# Reading a minibinder interface, mutation by mutation

The target is a calcium/calmodulin-dependent protein kinase II association-domain-containing protein from an unclassified Rhodococcus, or possibly one domain of it. The binder is an 82-residue minibinder.

Target: MEDQFDTWLDTVAQGDPQAINALYREDAVLLPTLWAGVYNSSEERLAYFTDFVTKKPTGEVDESVPQLLSPTSGSLSGLYTFTMGESGDEVPARFTFVFELEDDGDVVIVDHHSSKLPA

Starting design: SLADLVSDEEQDYYAKLVIRLIANAKKNDGVIMYEYLEYLALLLNEKSIRRIIKEIKKNPEKYKPEFLEFMEERLKEVKAEQ

Co-folded model of the target and the binder:
């Protein structure tokens, strides 16, 4: 069984920032791992992902916990670790994704918070 | 049952939504997608479930086989509630 989150990880590994950004609803909110801002536009998220892929990240899920919030909305919270292919650095982080099931049957990200683990 | 709280118009909407969800499964495959399917299926009456089964059988190449199994099991459950 493939995981919607596995789709996100596979897309990140492909290194195409437009493909990553396409998984998000246009007005989705991102609090990204490596930048300090709160971004709520496609242009802002694309800028972040364009920078992010330059580090050649690959990700691995360490833990995930789903919650169903309504018939059409849910969250996935957990831990993932990014390995930056350019530097060899490992970045363990916490995440929460919020997904919506849209009228056309598409599942999109509407909110994503990612933060490095505390030291 | 939760299906008793759903109007005929809402039954039509949710049945179509389930069909669209499982048709997108190659793109949407994951834990959240199956949880939506399970929850939405609780809202569906026998007529709506049979409608979805009919669509899957008519176009089997569009849908993963586990969705037919899931919907047929749900049908058995709904019939047992009568």
């Amino acid at each position: 069984m493939e995981d919607q989150f596995d789709t996100w990880l596979d897309t990140v590994a492909q290194g195409d920032p437009q493909a990553i950004n396409a998984l998000y609803r246009e007005d989705a909110v991102l609090l990204p791992t490596l930048w300090a801002g709160v971004y709520n536009s496609s242009e802002e998220r694309l800028a972040y992902f364009t920078d992010f892929v330059t580090k050649k990240p690959t990700g691995e899920v360490d833990e995930s916990v789903p919650q169903l919030l309504s018939p059409t909305s849910g969250s996935l919270s957990g831990l993932y670790t990014f390995t930056m292919g350019e530097s060899g650095d490992e970045v363990p982080a916490r995440f929460t994704f919020v997904f919506e099931l849209e009228d056309d049957g598409d599942v999109v990200i509407v909110d994503h918070h990612s933060s490095k683990l505390p030291a | 049952s939760l299906a008793d709280l759903v109007s005929d118009e809402e039954q039509d909407y949710y049945a179509k939504l389930v069909i669209r969800l499982i048709a997108n499964a190659k793109k949407n495959d994951g834990v959240i997608m199956y949880e939506y399917l399970e929850y939405l299926a609780l809202l569906l009456n026998e007529k709506s479930i049979r409608r979805i089964i009919k669509e899957i059988k008519k176009n089997p190449e569009k849908y993963k086989p586990e969705f037919l199994e899931f919907m047929e099991e749900r049908l058995k459950e709904v019939k047992a509630e009568q």

The site combines nonpolar strand residues with an acidic turn. The binder's first helix and the following loop lie along target L101 to V107, a stretch that includes D103, D104 and D106. Its second helix covers target P66, L68 and F99 and the loop at P71 and T72.

All structures and effects described here come from computation, and none from experiment. Each mutant is built on, and compared with, the best design so far, called the working design.

## 1. K27Q

The K27Q mutant is predicted to associate less readily than the starting design. Binder K27, on the first helix, forms a salt bridge with target D106. Glutamine remains polar but has no charge, and the mutant has no reliable docked position. Lost attraction to the acidic turn is a plausible cause, and lysine stays.

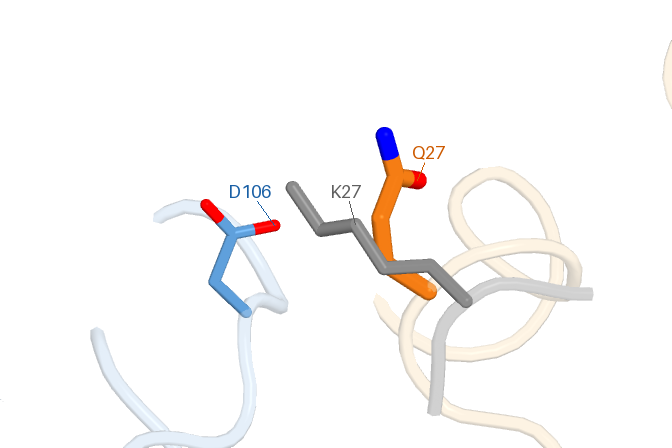
K27Q beside target D106, with the old side chain in gray, the new one in orange and the target in blue. Dashes in these pictures mark polar contacts in a single prediction; a bond that most other predictions lack is treated as absent in the text.

## 2. L17I

L17I seems to hurt predicted binding badly. Binder L17, also on the first helix, rests against target L101 and D103, whereas the mutant cannot be placed with confidence. Isoleucine is the same size as leucine but branches nearer the backbone, so shape probably matters here. The mutation is dropped.

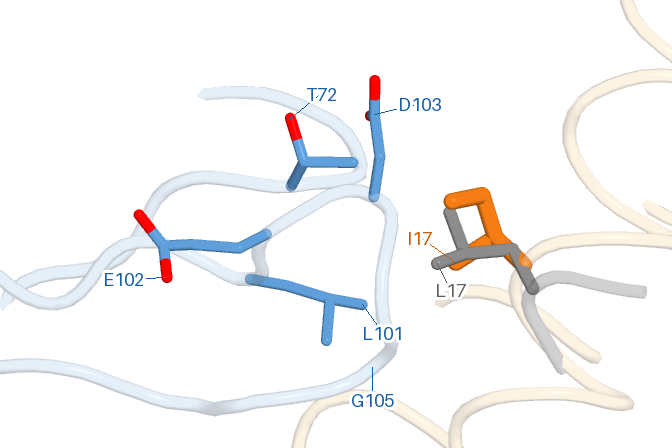
L17I with target L101, E102 and D103.

## 3. L40F

With L40F in place, the binder is predicted to fall far short of the working design. Binder L40, on the second helix, meets the ring of target P71. The mutant yields no trustworthy complex, perhaps because a larger, rigid phenyl ring cannot fit against this loop. Leucine is retained.

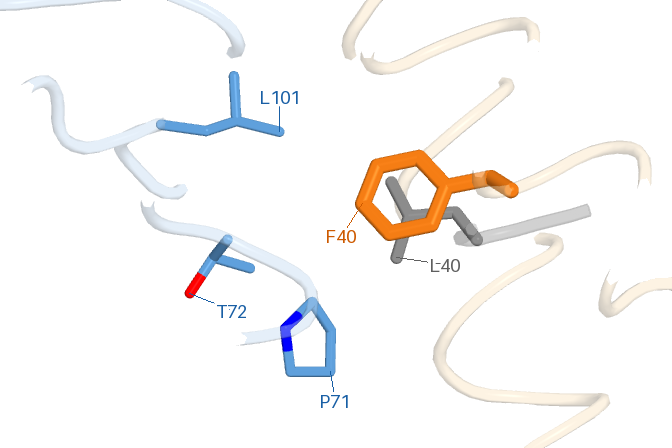
L40F near target P71, T72 and L101.

## 4. N28I+Y36H

Carrying N28I+Y36H, the binder is expected to bind less readily. Binder N28, in the loop, hydrogen-bonds to the backbone of target G105 and V107. Binder Y36, on the second helix, nestles among target L68, P71, T72, S73, L101 and V107 and bonds to nearby backbone.

Isoleucine's side chain cannot hydrogen-bond, and histidine offers less nonpolar surface than tyrosine. The mutant's placement is uncertain and either change could be responsible; neither is kept.

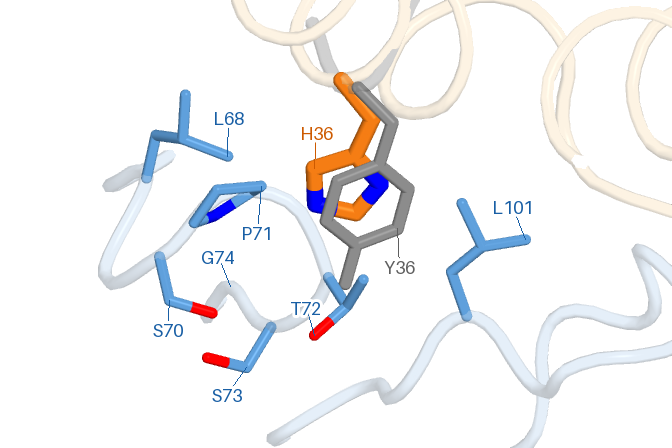
Y36H, overlaid on the earlier design's pose, among target L68, P71, T72 and L101.

## 5. N24L

N24L makes predicted binding much weaker. From the first helix, binder N24 hydrogen-bonds to the backbone of target D104 and G105. No convincing arrangement emerges with leucine, which would presumably cover those polar groups without satisfying them. Asparagine stays.

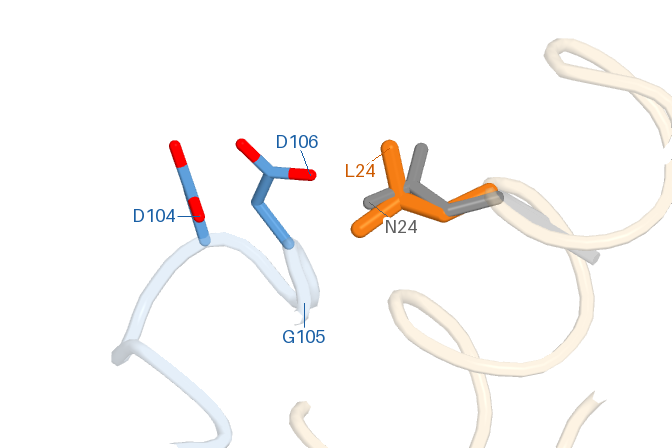
N24L, superimposed on the earlier design's pose, beside target D104, G105 and D106.

## 6. L17Y

The L17Y mutant is predicted to bind far worse and is discarded. The fit of binder L17 against target L101 and D103 again gives way to an uncertain complex. Both a rebranched side chain and a larger aromatic one fare poorly, suggesting a space closely matched to leucine.

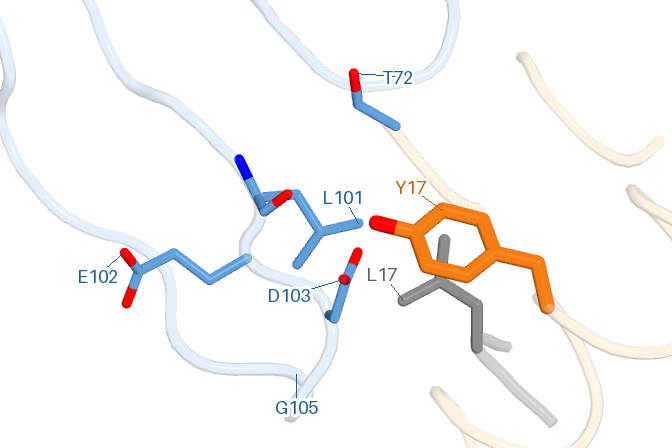
L17Y with target T72, L101 and D103.

## 7. K26D+E35L

K26D+E35L seems to help predicted binding and becomes the working design. Binder position 26, on the first helix, makes no lasting target contact before or after. On the second helix, E35 touches only target P66, while L35 spreads across P66, Q67 and L68. Leucine plausibly suits this largely nonpolar patch better than a carboxylate does, although the pairing prevents crediting it alone.

The binder's loop contacts also change. D29 gains packing against target F5 and bonds to the backbone of D6 and T7. Meanwhile binder N28 loses its bond to target G105, and binder K27 loses its salt bridge, which therefore appears dispensable in this setting.

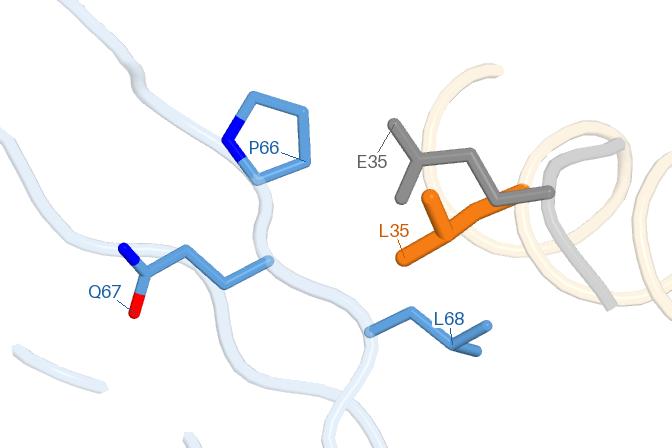
E35L against target P66, Q67 and L68.

## 8. L21A

With L21A in place, the binder roughly matches the working design in predicted binding. Leucine and alanine both touch target L101 from this first-helix position. Elsewhere, binder N28 and Y39 gain contacts while V31 and I32 lose touch with target L76. Leucine's extra bulk seems unnecessary, but removing it brings no clear gain, so L21 remains.

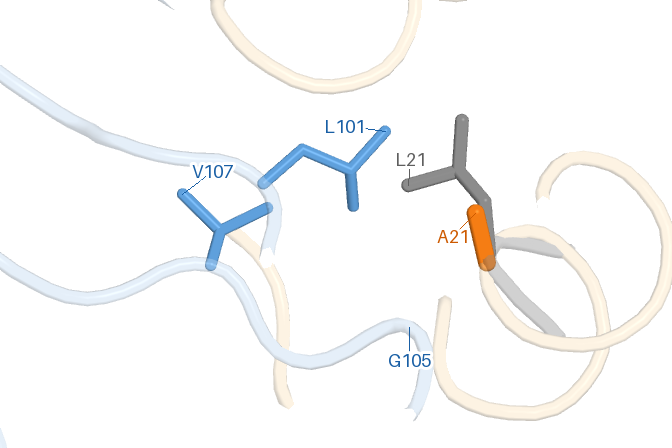
L21A near target L101, G105 and V107.

## 9. R20Y+E38F

Given R20Y+E38F, the binder is expected to bind far less readily. Binder R20, on the first helix, bonds to the backbone of target D103 and lies against D104. Binder E38, on the second, has no consistent partner.

The mutant has no dependable binding mode. Removing a positive charge beside the acidic turn is a likely cost, but the new phenylalanine may also contribute. Both mutations are dropped.

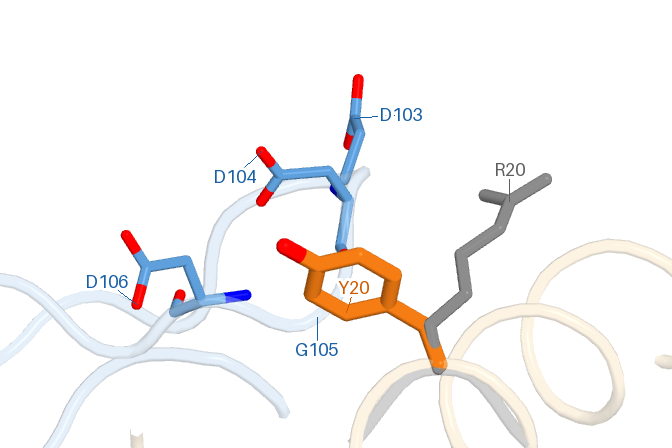
R20Y, overlaid on the earlier design's pose, with target D103 through D106.

## 10. Y36A

Y36A makes computed binding much weaker and is rejected. Binder Y36 fills the space between target L68, the P71 loop, L101 and V107, bonding to the backbone of T72, G74 and F99. Alanine holds no steady contact, and binder D29 also lets go of target T7. Binder K27 and N28 regain contacts at the acidic turn, but these apparently cannot make up for an empty pocket.

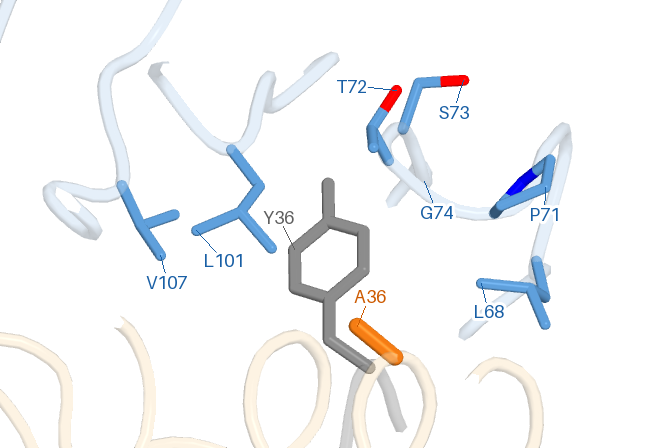
Y36A among target L68, P71, L101 and V107.

## 11. V31A+L35S

The V31A+L35S mutant is predicted to bind worse. Binder V31, early in the second helix, contacts target D3, Q4, F5, P66 and L76. Alanine keeps only the bond between the binder's backbone and that of target Q4, which needs no side chain. At binder position 35, serine retains target L68 but loses P66 and Q67. Both mutations remove nonpolar surface, a likely cost that cannot be apportioned between them. Neither carries forward.

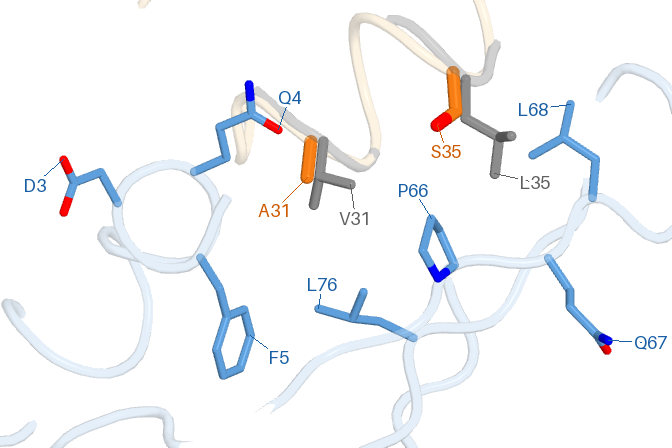
V31A+L35S with target Q4, F5, P66, L68 and L76.

## 12. Y36S

The Y36S mutant is predicted to associate less readily than the working design and is set aside. Serine only grazes target L68, P71 and L101, where tyrosine packs extensively, and binder D29 loses contacts with target F5, D6 and T7. A hydroxyl on a short side chain seems a poor substitute for filling the pocket. The contacts do not clearly explain why serine costs less than alanine.

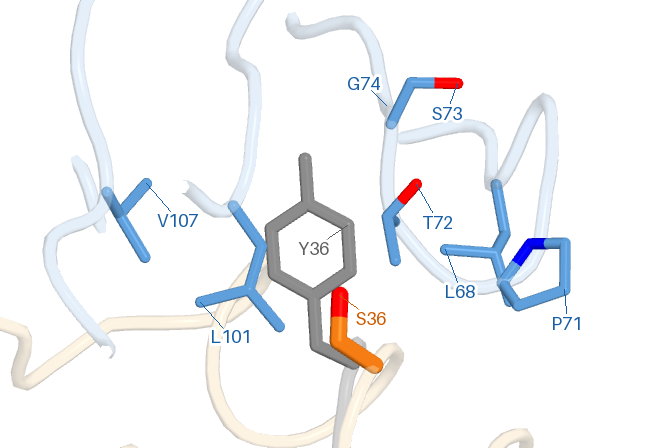
Y36S among target L68, P71 and L101.

## 13. D29E

D29E appears to help modelled binding and joins the working design. In the binder's loop, D29 lies against target F5 and T7 and bonds to the backbone of D6 and T7. Glutamate keeps these contacts, gives up a bond to the side chain of target T7, and reaches both F99 and the backbone of W8.

The extra methylene probably lets the carboxylate meet the backbone NH groups more comfortably. Both acids sit near the like charge of target D6, so reach is a likelier explanation than charge.

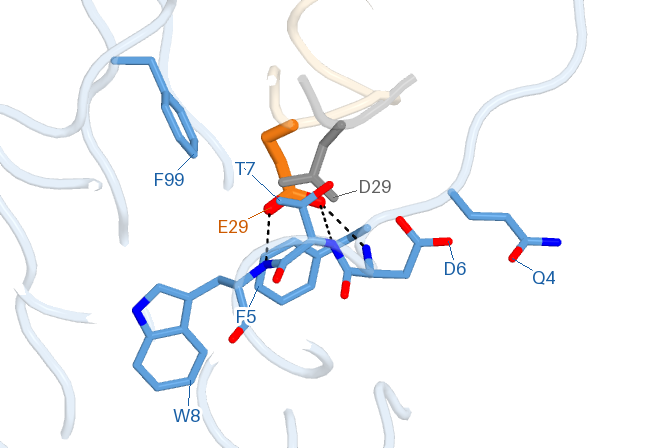
D29E with target F5, D6, T7, W8 and F99.

## 14. L21K

With L21K in place, the binder is predicted to underperform the working design by a wide margin. Binder L21 leans on target L101, and the lysine mutant finds no well-defined placement. Since alanine is tolerated here, the trouble is probably a long, charged side chain against a nonpolar surface. Leucine stays.

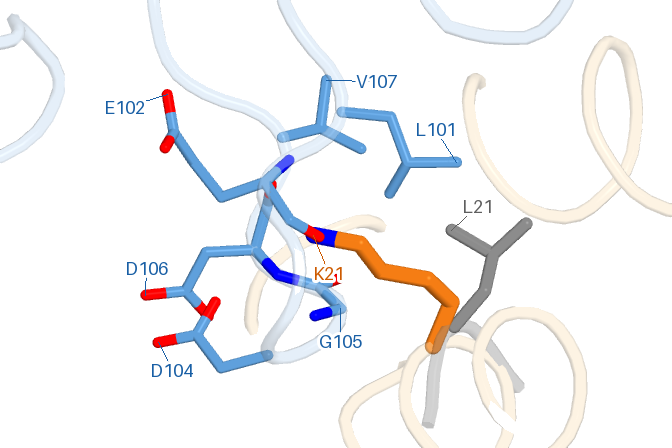
L21K, superimposed on the earlier design's pose, near target L101, G105 and V107.

## 15. E29S

After E29S, the binder is expected to bind far less readily, so glutamate is retained. Binder E29 packs against target F5, T7 and F99 and bonds to the backbone from D6 to W8; serine merely brushes D6 and T7. Binder V31 and Y34 also lose contact with target L76 and D3, respectively. Serine removes the like-charge pairing but seems too short to anchor the loop.

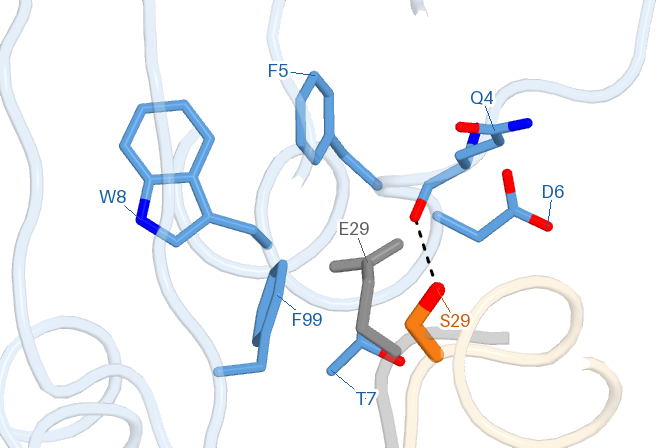
E29S with target F5, D6, T7 and W8.

## 16. L17K+L43F

L17K+L43F makes predicted binding much weaker and is discarded. Binder L17 contacts target L101 and D103, while binder L43, on the second helix, meets target P71. Lysine might in principle pair with that aspartate, but no credible complex supports the idea. The result fits the earlier sensitivity of position 17, though the bulkier F43 could share the blame.

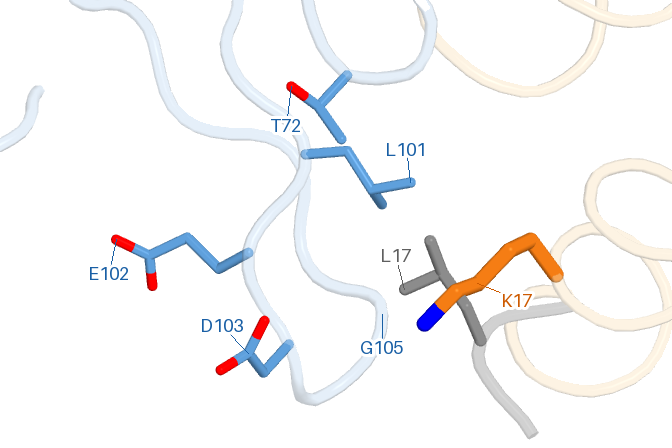
L17K near target L101, E102 and D103.

## 17. Y34F

The Y34F mutant is predicted to bind worse, and tyrosine stays. From the binder's second helix, either ring rests on target M1 and D3. Binder L43 loses its contact with target P71, but the local contacts do not explain why removing the hydroxyl matters.

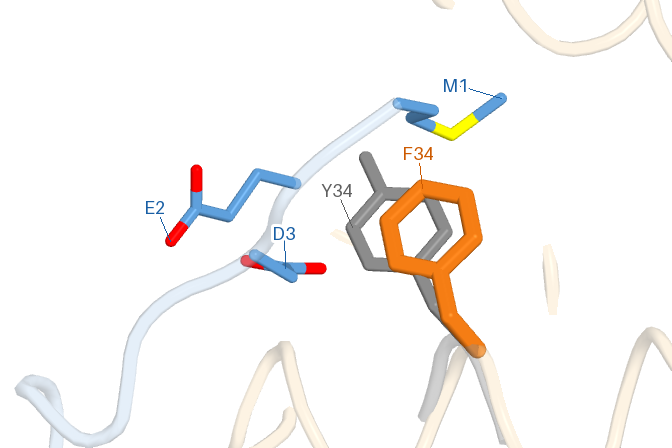
Y34F beside target M1, E2 and D3.

## 18. Y36M

The Y36M mutant is predicted to associate more readily than the working design and replaces it. Methionine keeps tyrosine's packing against target T72, S73, L101 and V107, while giving up L68, P71 and the hydrogen bonds to the backbone. Binder L35 also loses target Q67.

A shorter set of contacts does not itself explain the gain. Possibly a flexible, nonpolar chain fits the pocket with less strain than a ring, while supplying the reach that alanine and serine lack.

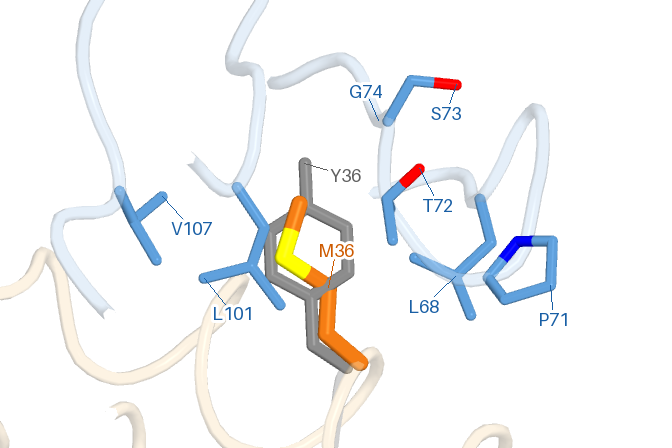
Y36M among target T72, S73, L101 and V107.

## The resulting design

The best design overall carries K26D+D29E+E35L+Y36M. It is predicted to bind far better than the starting design, and its interface is modelled with confidence, including a restored salt bridge from binder K27 to target D106.

Final design: SLADLVSDEEQDYYAKLVIRLIANADKNEGVIMYLMLEYLALLLNEKSIRRIIKEIKKNPEKYKPEFLEFMEERLKEVKAEQ

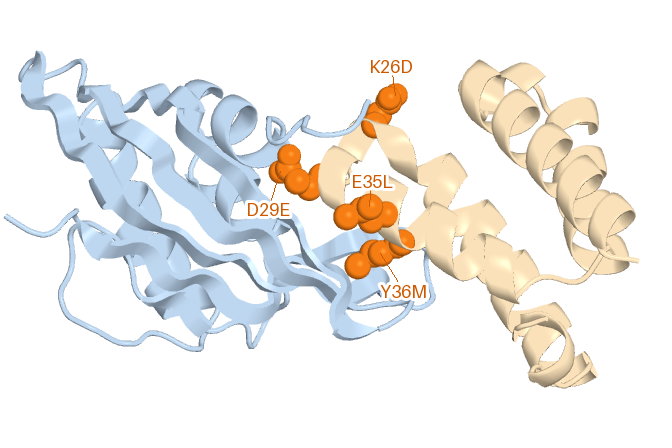
The whole final complex, with the target pale blue, the binder pale orange and the side chains that differ from the start as orange spheres.

## What this target wants from a binder

Along the target's acidic turn, the predictions favor hydrogen-bond donors and positive charge: binder N24 and K27, and probably R20 and N28, which are tested only in pairs. Against target L101, they favor leucine at binder position 17 and either leucine or alanine at 21.

Over the target's strands and P71 loop, they favor nonpolar side chains of suitable shape: binder M36 and L40, with V31 and L35 supported by paired mutations. Near the target's N-terminus, they favor glutamate at binder position 29, long enough to reach the backbone from target D6 to W8, and tyrosine over phenylalanine at binder position 34.

The changes to avoid in the binder, by these predictions, are very small side chains at 29 or 36, isoleucine or tyrosine at 17, phenylalanine at 40, lysine at 21, and leucine in place of the amide at 24.